Mutating a minibinder against an archaeal nucleotidyltransferase domain protein

The target was a nucleotidyltransferase domain-containing protein from the TACK group of archaea, and the sequence used may be just one domain of it: MSLEKIKEPYRSLIEKLLDLLLSKLGDKLVSVIVYGSVARGSARKDSDIDLLIIAESLPKSRMMRQKLFLSIEGNLEPLMNDLWDKGFYLDFSPIMLSPEEASKIRPIYLDMVEDSIILYDKNGFFKSRLNGVT

The site lay along a helical stretch and its neighboring loops, where exposed methionine, leucine and tryptophan side chains sat among many charged ones, mostly acidic.

The starting design was a 92-residue minibinder: DEEEEEEDEEDGKLDEDELEVLEIRANKYAQKVKHRSRHSDNKEKTDEAKELLEEISILLDGADGDSSVSYEEIALLLSDLRDELKEMRPSR

Predicted complex (target, then binder):
């Protein structure tokens, strides 16, 4: 699993988030990608966790997408509070896209080609889009 | 040619979806303030975080009525609260 590329405490937290995303979204979940400093292994204790989440049947509204993610994140609140007490002041920074939206966003993938970690990718959806960038 | 919704009916008025998002975010940080205030040795920062949370709560309570507060204004306050929480250090 590509999770082994991610350092603790981010790895365990992200693994639990992935399980919750799969539980909530089921077959609608298409891809989950970590990028940014966590993926590069250069995250500081106050770094956010940058995520790209691709899923079918997302609300069109940005606010409703934020509400959806926050409801899933809420199940991690005790663990996240404990990490904050230990000096890991992390938060998730999600981007949520439909498959159609993800197919149109090529420049955003340039930052992910060399540094991203693909955690979940139904039928290679995201991987095939990354290959098209190069 | 489908007509889009009219230009903003009222500047700064929160819609229901915006209010729900802000309320969930406020509750998320309220739990962190409560937990960290019991374990922090920085009482000045703890008091500042509690005051900011109270300000956010007052604005959210007034948002259902005649409010000129926008999503962006409350979101900035929540961002400030997150920064204050990062400055609170556990007692060690």
């Amino acid at each position: 699993m590509s999770l082994e590329k991610i350092k603790e405490p981010y790895r365990s937290l992200i693994e639990k988030l992935l399980d919750l995303l799969l539980s909530k979204l089921g077959d609608k979940l298409v891809s989950v990608i970590v990028y940014g400093s966590v993926a590069r292994g250069s995250a500081r204790k106050d770094s956010d966790i940058d995520l790209l989440i691709i899923a079918e049947s997302l609300p069109k509204s940005r606010m409703m997408r934020q509400k959806l993610f926050l409801s899933i994140e809420g199940n991690l609140e005790p663990l996240m509070n404990d990490l904050w007490d230990k000096g890991f002041y992390l938060d998730f920074s999600p981007i949520m896209l439909s498959p159609e939206e993800a197919s149109k966003i090529r420049p955003i993938y340039l930052d992910m080609v060399e540094d991203s970690i693909i955690l979940y990718d139904k039928n290679g959806f995201f991987k095939s889009r990354l290959n098209g960038v190069t | 040619d489908e007509e889009e919704e009219e230009e903003d009916e009222e500047d700064g008025k929160l819609d229901e979806d915006e209010l729900e998002v802000l309320e969930i975010r406020a509750n998320k940080y309220a739990q962190k303030v409560k937990h960290r205030s019991r374990h922090s040795d920085n009482k000045e920062k703890t008091d500042e975080a509690k005051e900011l949370l109270e300000e956010i709560s007052i604005l959210l309570d007034g948002a259902d009525g005649d409010s000129s507060v926008s999503y962006e204004e409350i979101a900035l306050l929540l961002s400030d609260l997150r920064d204050e929480l990062k400055e609170m250090r556990p007692s060690r």

Binder helix 2 ran along the site from target Met63 to target Asp85, while helix 4 reached both ends and the loops carrying target Asp46 and Tyr89. Each step applied script-chosen mutations to the best design so far, called the current lead. Every structure and every effect on binding was computed, not measured, with each verdict resting on a model's assessment of the interface. Residues below belong to the binder unless identified as the target's.

Step 1 was Lys28→Glu/Lys32→Arg/Arg82→Asn. On helix 2, Lys28 had formed salt bridges with target Glu73 and Asp91, and Lys32 had paired with target Glu77 and hydrogen-bonded to target Asn81. Arg82, on helix 4, had only grazed the site. Predicted affinity fell, and the binder could no longer be placed reliably. A glutamate facing acidic residues was a plausible cause, although its effect was not isolated.

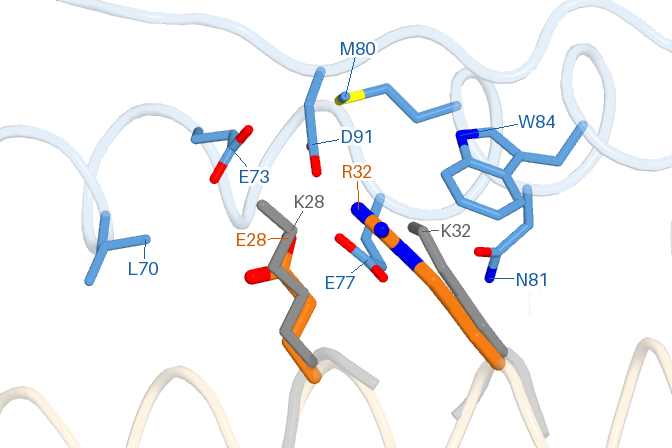
Lys28→Glu and Lys32→Arg are overlaid on the earlier pose near target Glu73, Glu77, Asn81 and Asp91, with old side chains gray, new ones orange and target residues blue. In every panel, a dashed line is a polar contact in that particular model; the text goes by what most predictions agree on, which may be fewer bonds.

Step 2 made Arg82→His alone, replacing a side chain that had brushed target Asp48, Trp84 and Asp91. Predicted binding was weaker, with no dependable pose. Histidine is shorter and mostly neutral, so it may have given up a loose attraction to the aspartates.

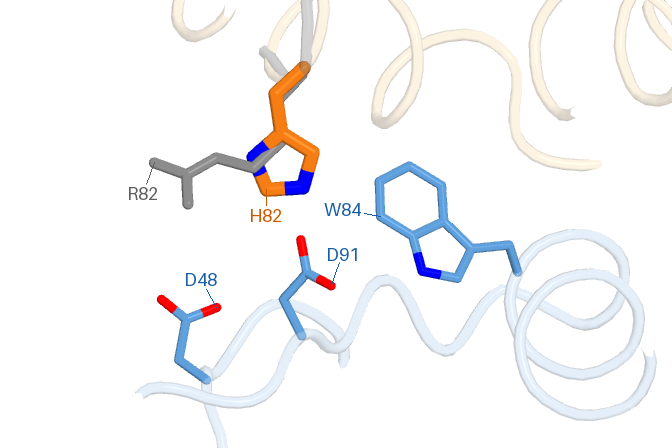
Arg82→His is overlaid on the earlier pose beside target Asp48, Trp84 and Asp91.

Step 3 tried Asp17→Ile/Lys32→His/Lys86→Tyr. Asp17, on helix 2, had rested against target Met64, and Lys32 had engaged target Glu77 and Asn81. On helix 4, Lys86 had hydrogen-bonded to the backbone of target Asp46 and lain against target Tyr89. The set was predicted to impair binding. Docking became uncertain, perhaps because lysines were removed from beside an acidic surface.

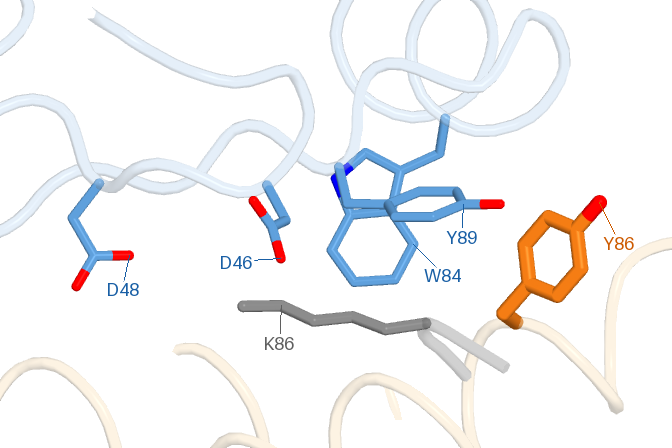
Lys86→Tyr is shown with target Asp46, Asp48, Trp84 and Tyr89.

Step 4 combined His35→Lys/Lys86→Met/Met88→Trp. His35, on helix 2, had hydrogen-bonded to target Asp85, Lys86 had met target Asp46 and Tyr89, and Met88 had lacked a regular partner. These mutations were expected to reduce affinity. No trustworthy arrangement emerged to show why.

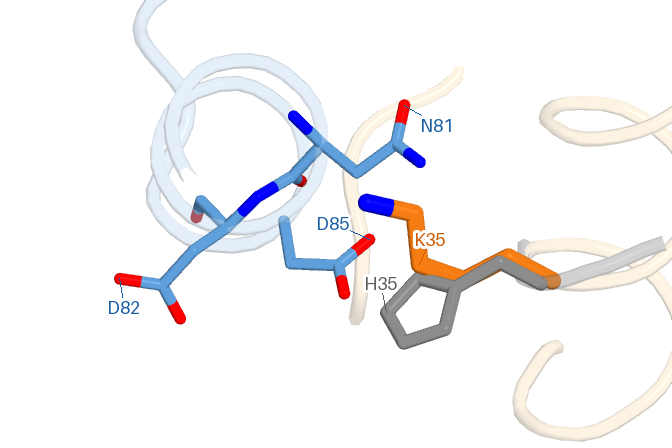
His35→Lys is superimposed on the earlier pose near target Asn81, Asp82 and Asp85.

Step 5 was His35→Lys/Leu85→Trp, altering the partner of target Asp85 and a helix 4 leucine that had leaned on target Trp84. The pair was predicted to be harmful, and the pose was again unresolved. The lysine shared with step 4 and crowding by the bulky tryptophan were both possible causes.

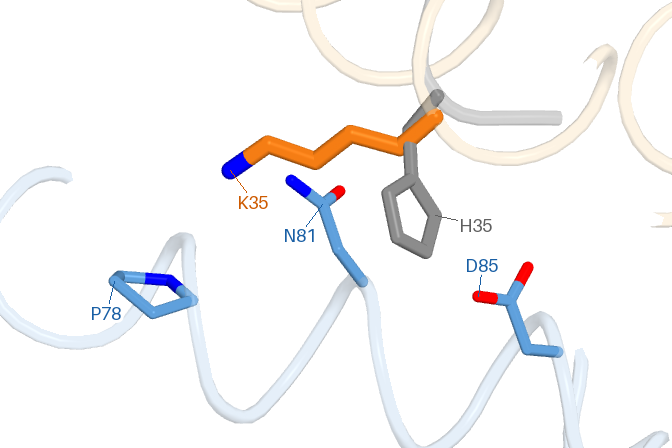
His35→Lys is superimposed on the earlier pose near target Pro78, Asn81 and Asp85.

Step 6, Asp17→Lys/Val21→Ile, lay at the other end of helix 2. Asp17 had touched target Met64, and Val21 had nestled among target Met63, Gln66 and Lys67. Predicted affinity fell, so the starting design remained the current lead. With no reliable pose, repulsion from target Lys67 and a cramped isoleucine were only guesses.

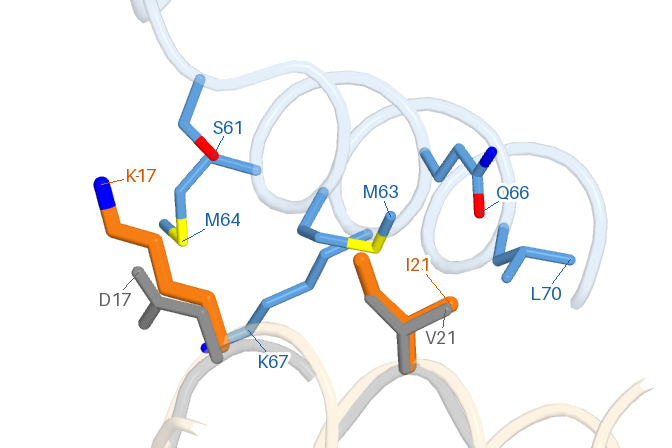
Asp17→Lys and Val21→Ile are laid onto the earlier pose beside target Met63, Met64, Gln66 and Lys67.

Step 7 introduced Arg36→Ile/Asp61→Ser. Arg36, on helix 2, had lain against target Trp84 and formed a salt bridge with target Asp85, while Asp61, on helix 3, had made no lasting contact. Predicted binding was about the same, and the pair was not kept. Ile36 still touched target Trp84, though the arginine's salt bridge vanished, as did the one from Lys32 to target Glu77. This suggested that neither was essential.

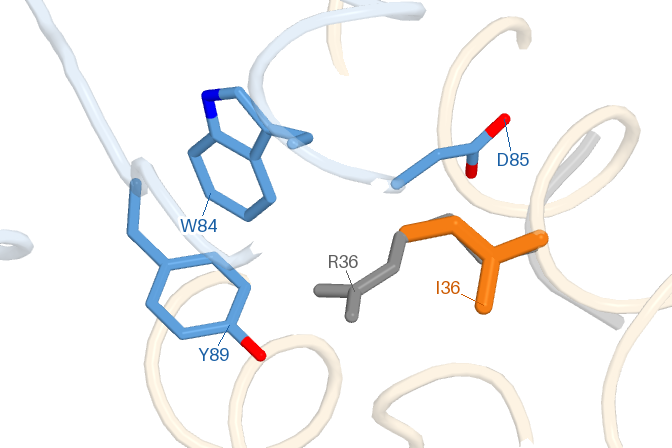
Arg36→Ile is shown with target Trp84, Asp85 and Tyr89.

Step 8 made Ile24→Met/His35→Tyr/Arg36→Met, all on helix 2. Ile24 had touched target Leu70, His35 had bonded to target Asp85, and Arg36 had met target Trp84 and Asp85. Predicted affinity rose, and this variant became the current lead. Met24 spread across target Lys67, Leu70 and Ser71, Tyr35 lay on target Asn81 and Asp85, and Met36 covered target Trp84 and Asp85. Tyr29 also gained contact with target Trp84, and His39 bonded to target Asp85, though Tyr71 lost its hydrogen bond to target Gln66. Flexible methionines and a broad ring probably covered the surface better, but no single mutation could be credited.

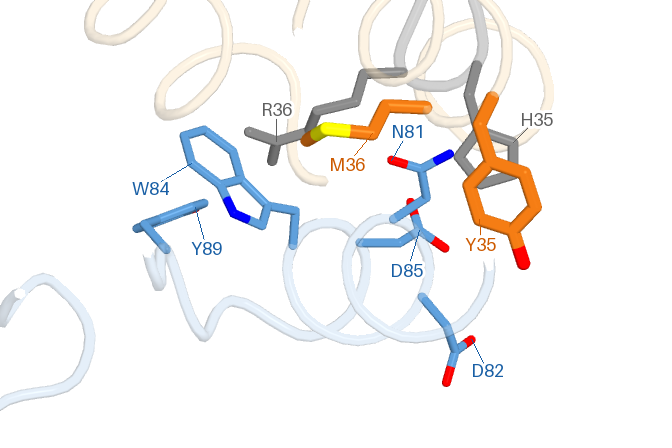
His35→Tyr and Arg36→Met appear beside target Asn81, Asp82, Trp84 and Asp85.

Step 9 tested Lys32→Val. In the new current lead, Lys32 had hydrogen-bonded to target Asn81 and rested on target Trp84. The mutation was predicted to be harmless but offered no gain, and was left behind. Val32 kept the tryptophan contact, while Lys86 gained contact with that ring and Met36 and Arg82 lost it. Nonpolar contact seemed sufficient at position 32, perhaps because its neighbors adjusted.

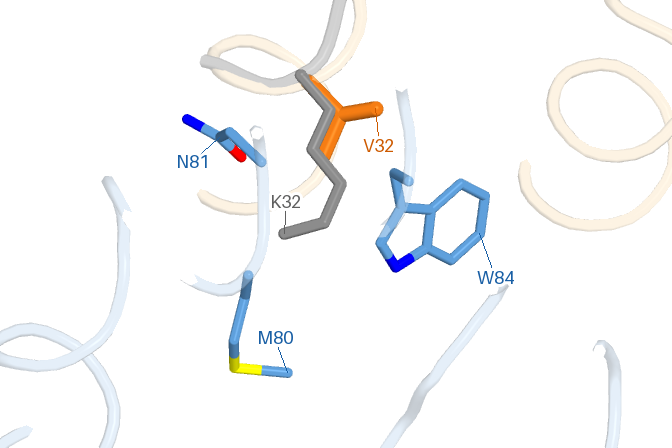
Lys32→Val appears with target Met80, Asn81 and Trp84.

Step 10 was Glu18→Asp/Lys32→Glu/Lys86→Pro. Glu18 had touched target Met63, and Lys32 had met target Asn81 and Trp84. Lys86 had made a salt bridge to target Asp46 and held target Tyr89 through packing and a backbone hydrogen bond. Predicted binding was far weaker, with no credible placement. Proline may have distorted helix 4, and Glu32 may have been repelled by the acidic surface.

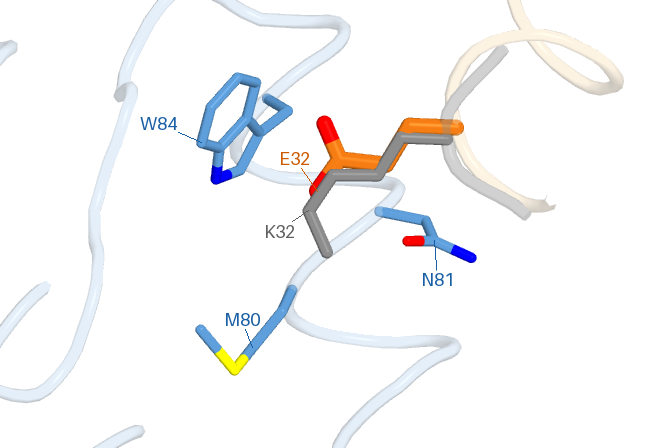
Lys32→Glu is overlaid on the earlier pose near target Met80, Asn81 and Trp84.

Step 11 made Gln31→Ser on helix 2, where the glutamine had rested against target Glu77. It was predicted to improve binding and was carried forward. Ser31 kept that contact and hydrogen-bonded to target Glu77 and Asn81, while Tyr35 gained a hydrogen bond to target Asp82. The short side chain probably held its hydroxyl at a distance that suited the closely spaced helices.

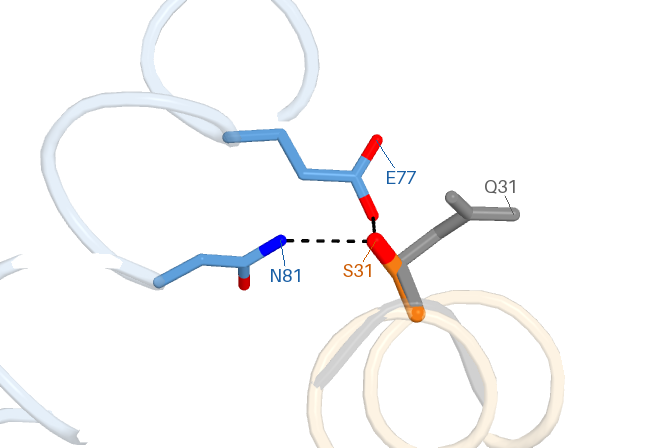
Gln31→Ser is shown beside target Glu77 and Asn81.

Step 12 paired Glu18→Gln/Arg82→Ile. Glu18 had touched target Met63, and Arg82 by now had salt bridges to target Asp48 and Asp91 and lay against target Trp84. The pair was expected to enhance affinity, and the variant became the current lead. Gln18 stayed on target Met63, Ile82 only skimmed target Trp84, and Lys86 settled against that ring. The contacts did not readily explain a gain that came with lost salt bridges, and neither mutation was made alone.

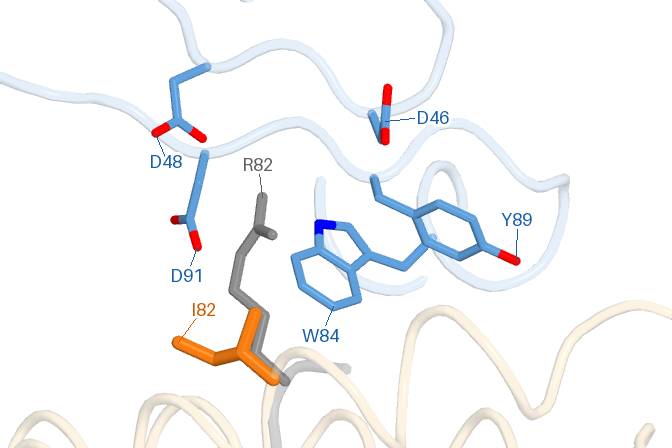
Arg82→Ile appears among target Asp46, Asp48, Trp84, Tyr89 and Asp91.

Step 13 tried Tyr71→Leu/Arg89→Leu. Tyr71, on helix 4, had pressed on target Met63, whereas Arg89, in the following loop, had no consistent partner. Predicted affinity fell sharply. Neither leucine held a contact, and the binder shifted, separating Gln18 from target Met63, Val21 from target Gln66 and Tyr35 from target Asp82. The tyrosine may have braced that end of the interface, though Leu89 could have shared the blame.

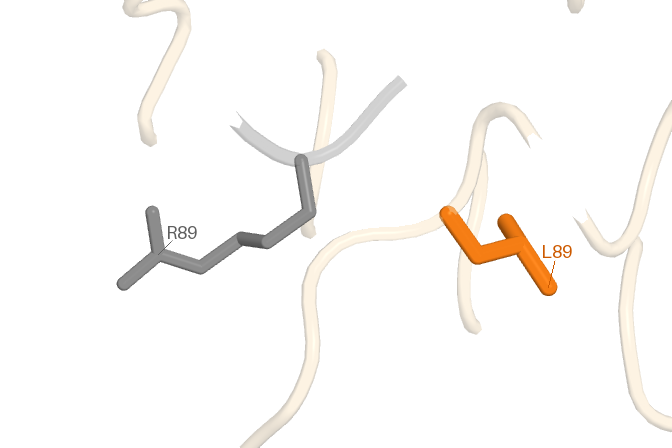
Arg89→Leu is shown with the old binder laid onto the new pose and no target residue near enough to draw.

Step 14 was Gln18→Ile/Met36→Val. Gln18 had contacted target Met63, and Met36 had spanned target Trp84 and Asp85. The mutations were predicted to impair binding severely. Ile18 scarcely reached target Met63, and Val36 retained only target Trp84. Met24, Ser31 and Tyr35 also lost some packing, although Arg89 met target Asp46. Both new residues branch near the backbone, which may have cost reach and helix stability.

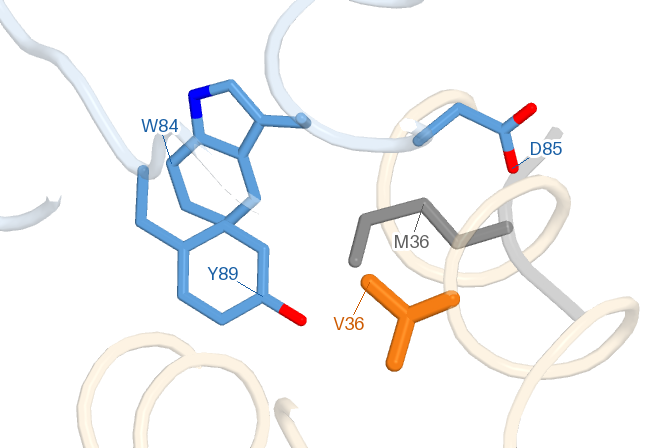
Met36→Val is shown with target Trp84, Asp85 and Tyr89.

Step 15 isolated Arg89→Leu, at the loop position that had lacked a stable contact. Predicted binding was weaker, even though Leu89 now touched target Asp85. Arginine may have supplied a longer-range attraction to the acidic surface that leucine could not replace.

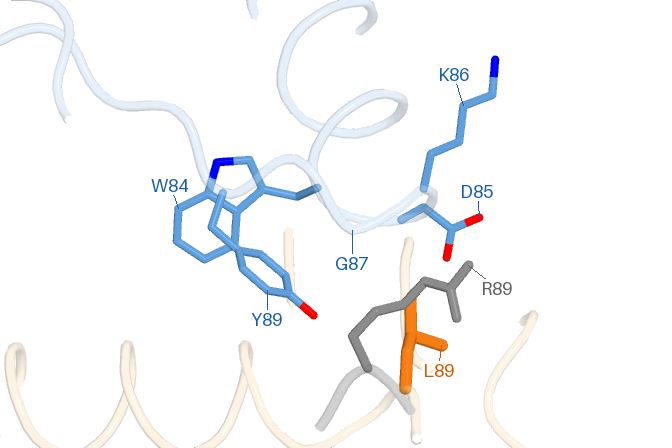
Arg89→Leu appears near target Trp84, Asp85, Gly87 and Tyr89.

Step 16 combined Gln18→Glu/Ile82→His/Arg89→Leu. Gln18 had rested on target Met63, Ile82 had grazed target Trp84, and Arg89 had been unpaired. The set was predicted to be very harmful. Glu18 kept its contact, His82 hydrogen-bonded to target Asp48 and Tyr89, and Leu89 lay against target Lys45, Gly87, Phe88 and Tyr89. Helix 2 made some new contacts, but Tyr29 left target Trp84 and Ser31 lost its bond to target Asn81. Engaging the loops may have pulled that helix out of position.

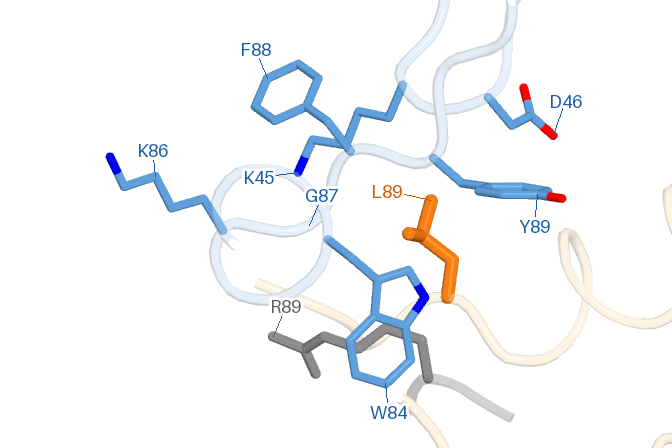
Arg89→Leu is shown among target Lys45, Gly87, Phe88 and Tyr89.

Step 17 made His39→Arg/Ile82→His. His39, on helix 2, had touched and hydrogen-bonded to target Asp85, and Ile82 had sat at the edge of target Trp84. Predicted affinity fell steeply. Arg39 formed a salt bridge with target Asp85, as did Lys86 with target Asp46. His82 lay against target Trp84 while Tyr29 and Lys86 lost that ring, probably a poor exchange.

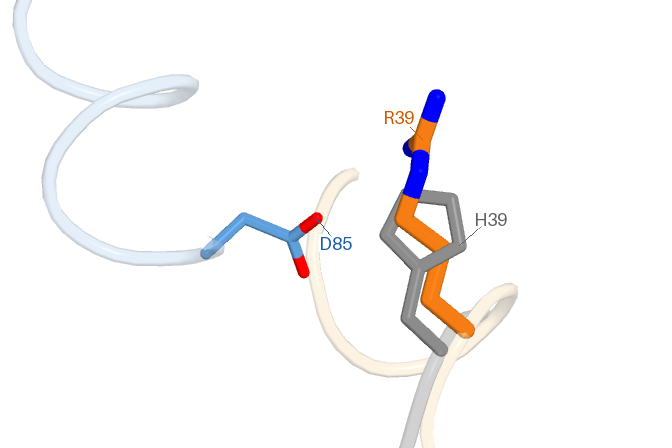
His39→Arg is shown beside target Asp85.

Step 18 was Ser79→Gln/Ile82→His/Arg89→Leu. Neither Ser79, on helix 4, nor Arg89 had made a persistent contact, and Ile82 had only brushed target Trp84. The combination was expected to reduce affinity greatly. Gln79 found no partner, His82 bonded to target Tyr89, and Leu89 touched target Gly87 and Tyr89. Tyr29 lost target Trp84 and Asp91, and Lys32 its bond to target Asn81, again suggesting a disturbed helix 2.

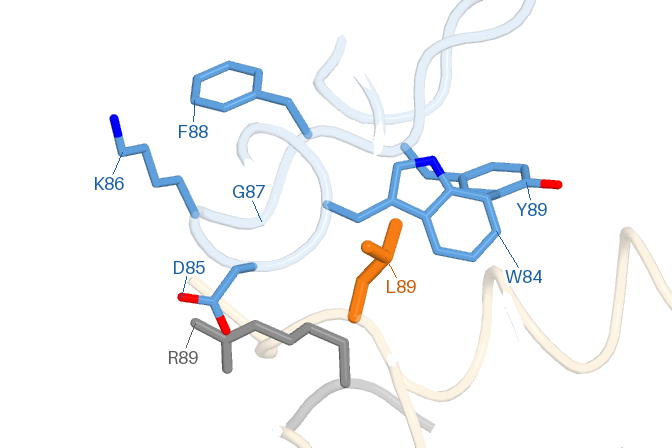
Arg89→Leu appears with target Trp84, Gly87, Phe88 and Tyr89.

Step 19 tested Ile82→His alone, replacing the light touch on target Trp84. Predicted binding was far weaker. His82 hydrogen-bonded to target Asp91, but Asp17 lost its salt bridge to target Lys67, Ser31 its bond to target Asn81, and Tyr29 its packing on target Trp84. Histidine alone could thus account for a large loss in steps 16 to 18. Every Ile82→His variant separated Tyr29 from the tryptophan, making that a plausible common cause.

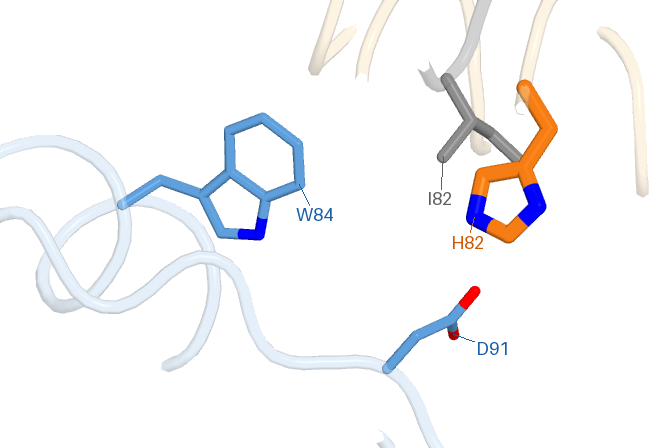
Ile82→His is shown with target Trp84 and Asp91.

The best design overall came from step 12 and carried Glu18→Gln/Ile24→Met/Gln31→Ser/His35→Tyr/Arg36→Met/Arg82→Ile. Its interface was confidently modelled, and its predicted binding was far stronger than that of the start. Its sequence was: DEEEEEEDEEDGKLDEDQLEVLEMRANKYASKVKYMSRHSDNKEKTDEAKELLEEISILLDGADGDSSVSYEEIALLLSDLIDELKEMRPSR

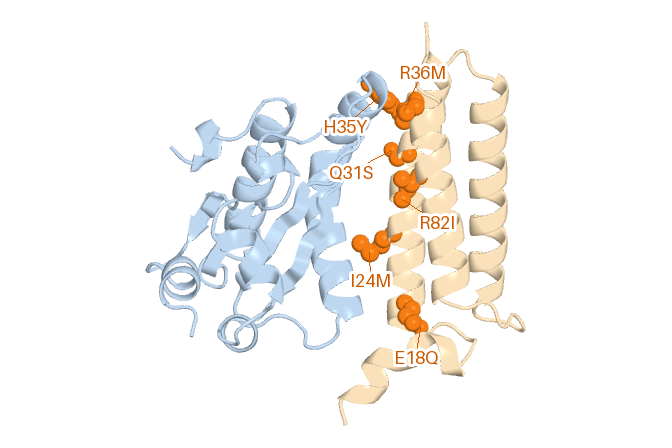
The whole final complex is shown with the target pale blue, the binder pale orange and side chains that differ from the start as orange spheres.

The predictions favored a binder whose helix 2 carried most of the interface. At one end, Gln18, Val21 and the helix 4 residue Tyr71 gathered around target Met63, acidic Asp17 and Glu20 paired with target Lys67, and a flexible Met24 covered target Leu70. In the middle, the preferred designs had a positive Lys28 facing target Glu73 and Asp91, and a small hydrogen-bonding Ser31 facing target Glu77 and Asn81. At the other end, Tyr29, Lys32, Met36, Leu85 and Lys86 surrounded target Trp84 with rings and nonpolar chains, while Tyr35 and His39 met target Asp85. Position 32 also tolerated valine. Most of these preferences rested on modelled contacts or grouped mutations.

The clearest things to avoid, each predicted to weaken binding on its own, were histidine at position 82 and leucine in place of Arg89. Grouped mutations also cast doubt on acids at 28 or 32, lysine at 17 or 35, proline at 86, isoleucine at 18 together with valine at 36, and removing the ring at 71. Overall, the predictions favored preserving the fit of helix 2 and the packing around target Trp84 over adding contacts with the target's loops.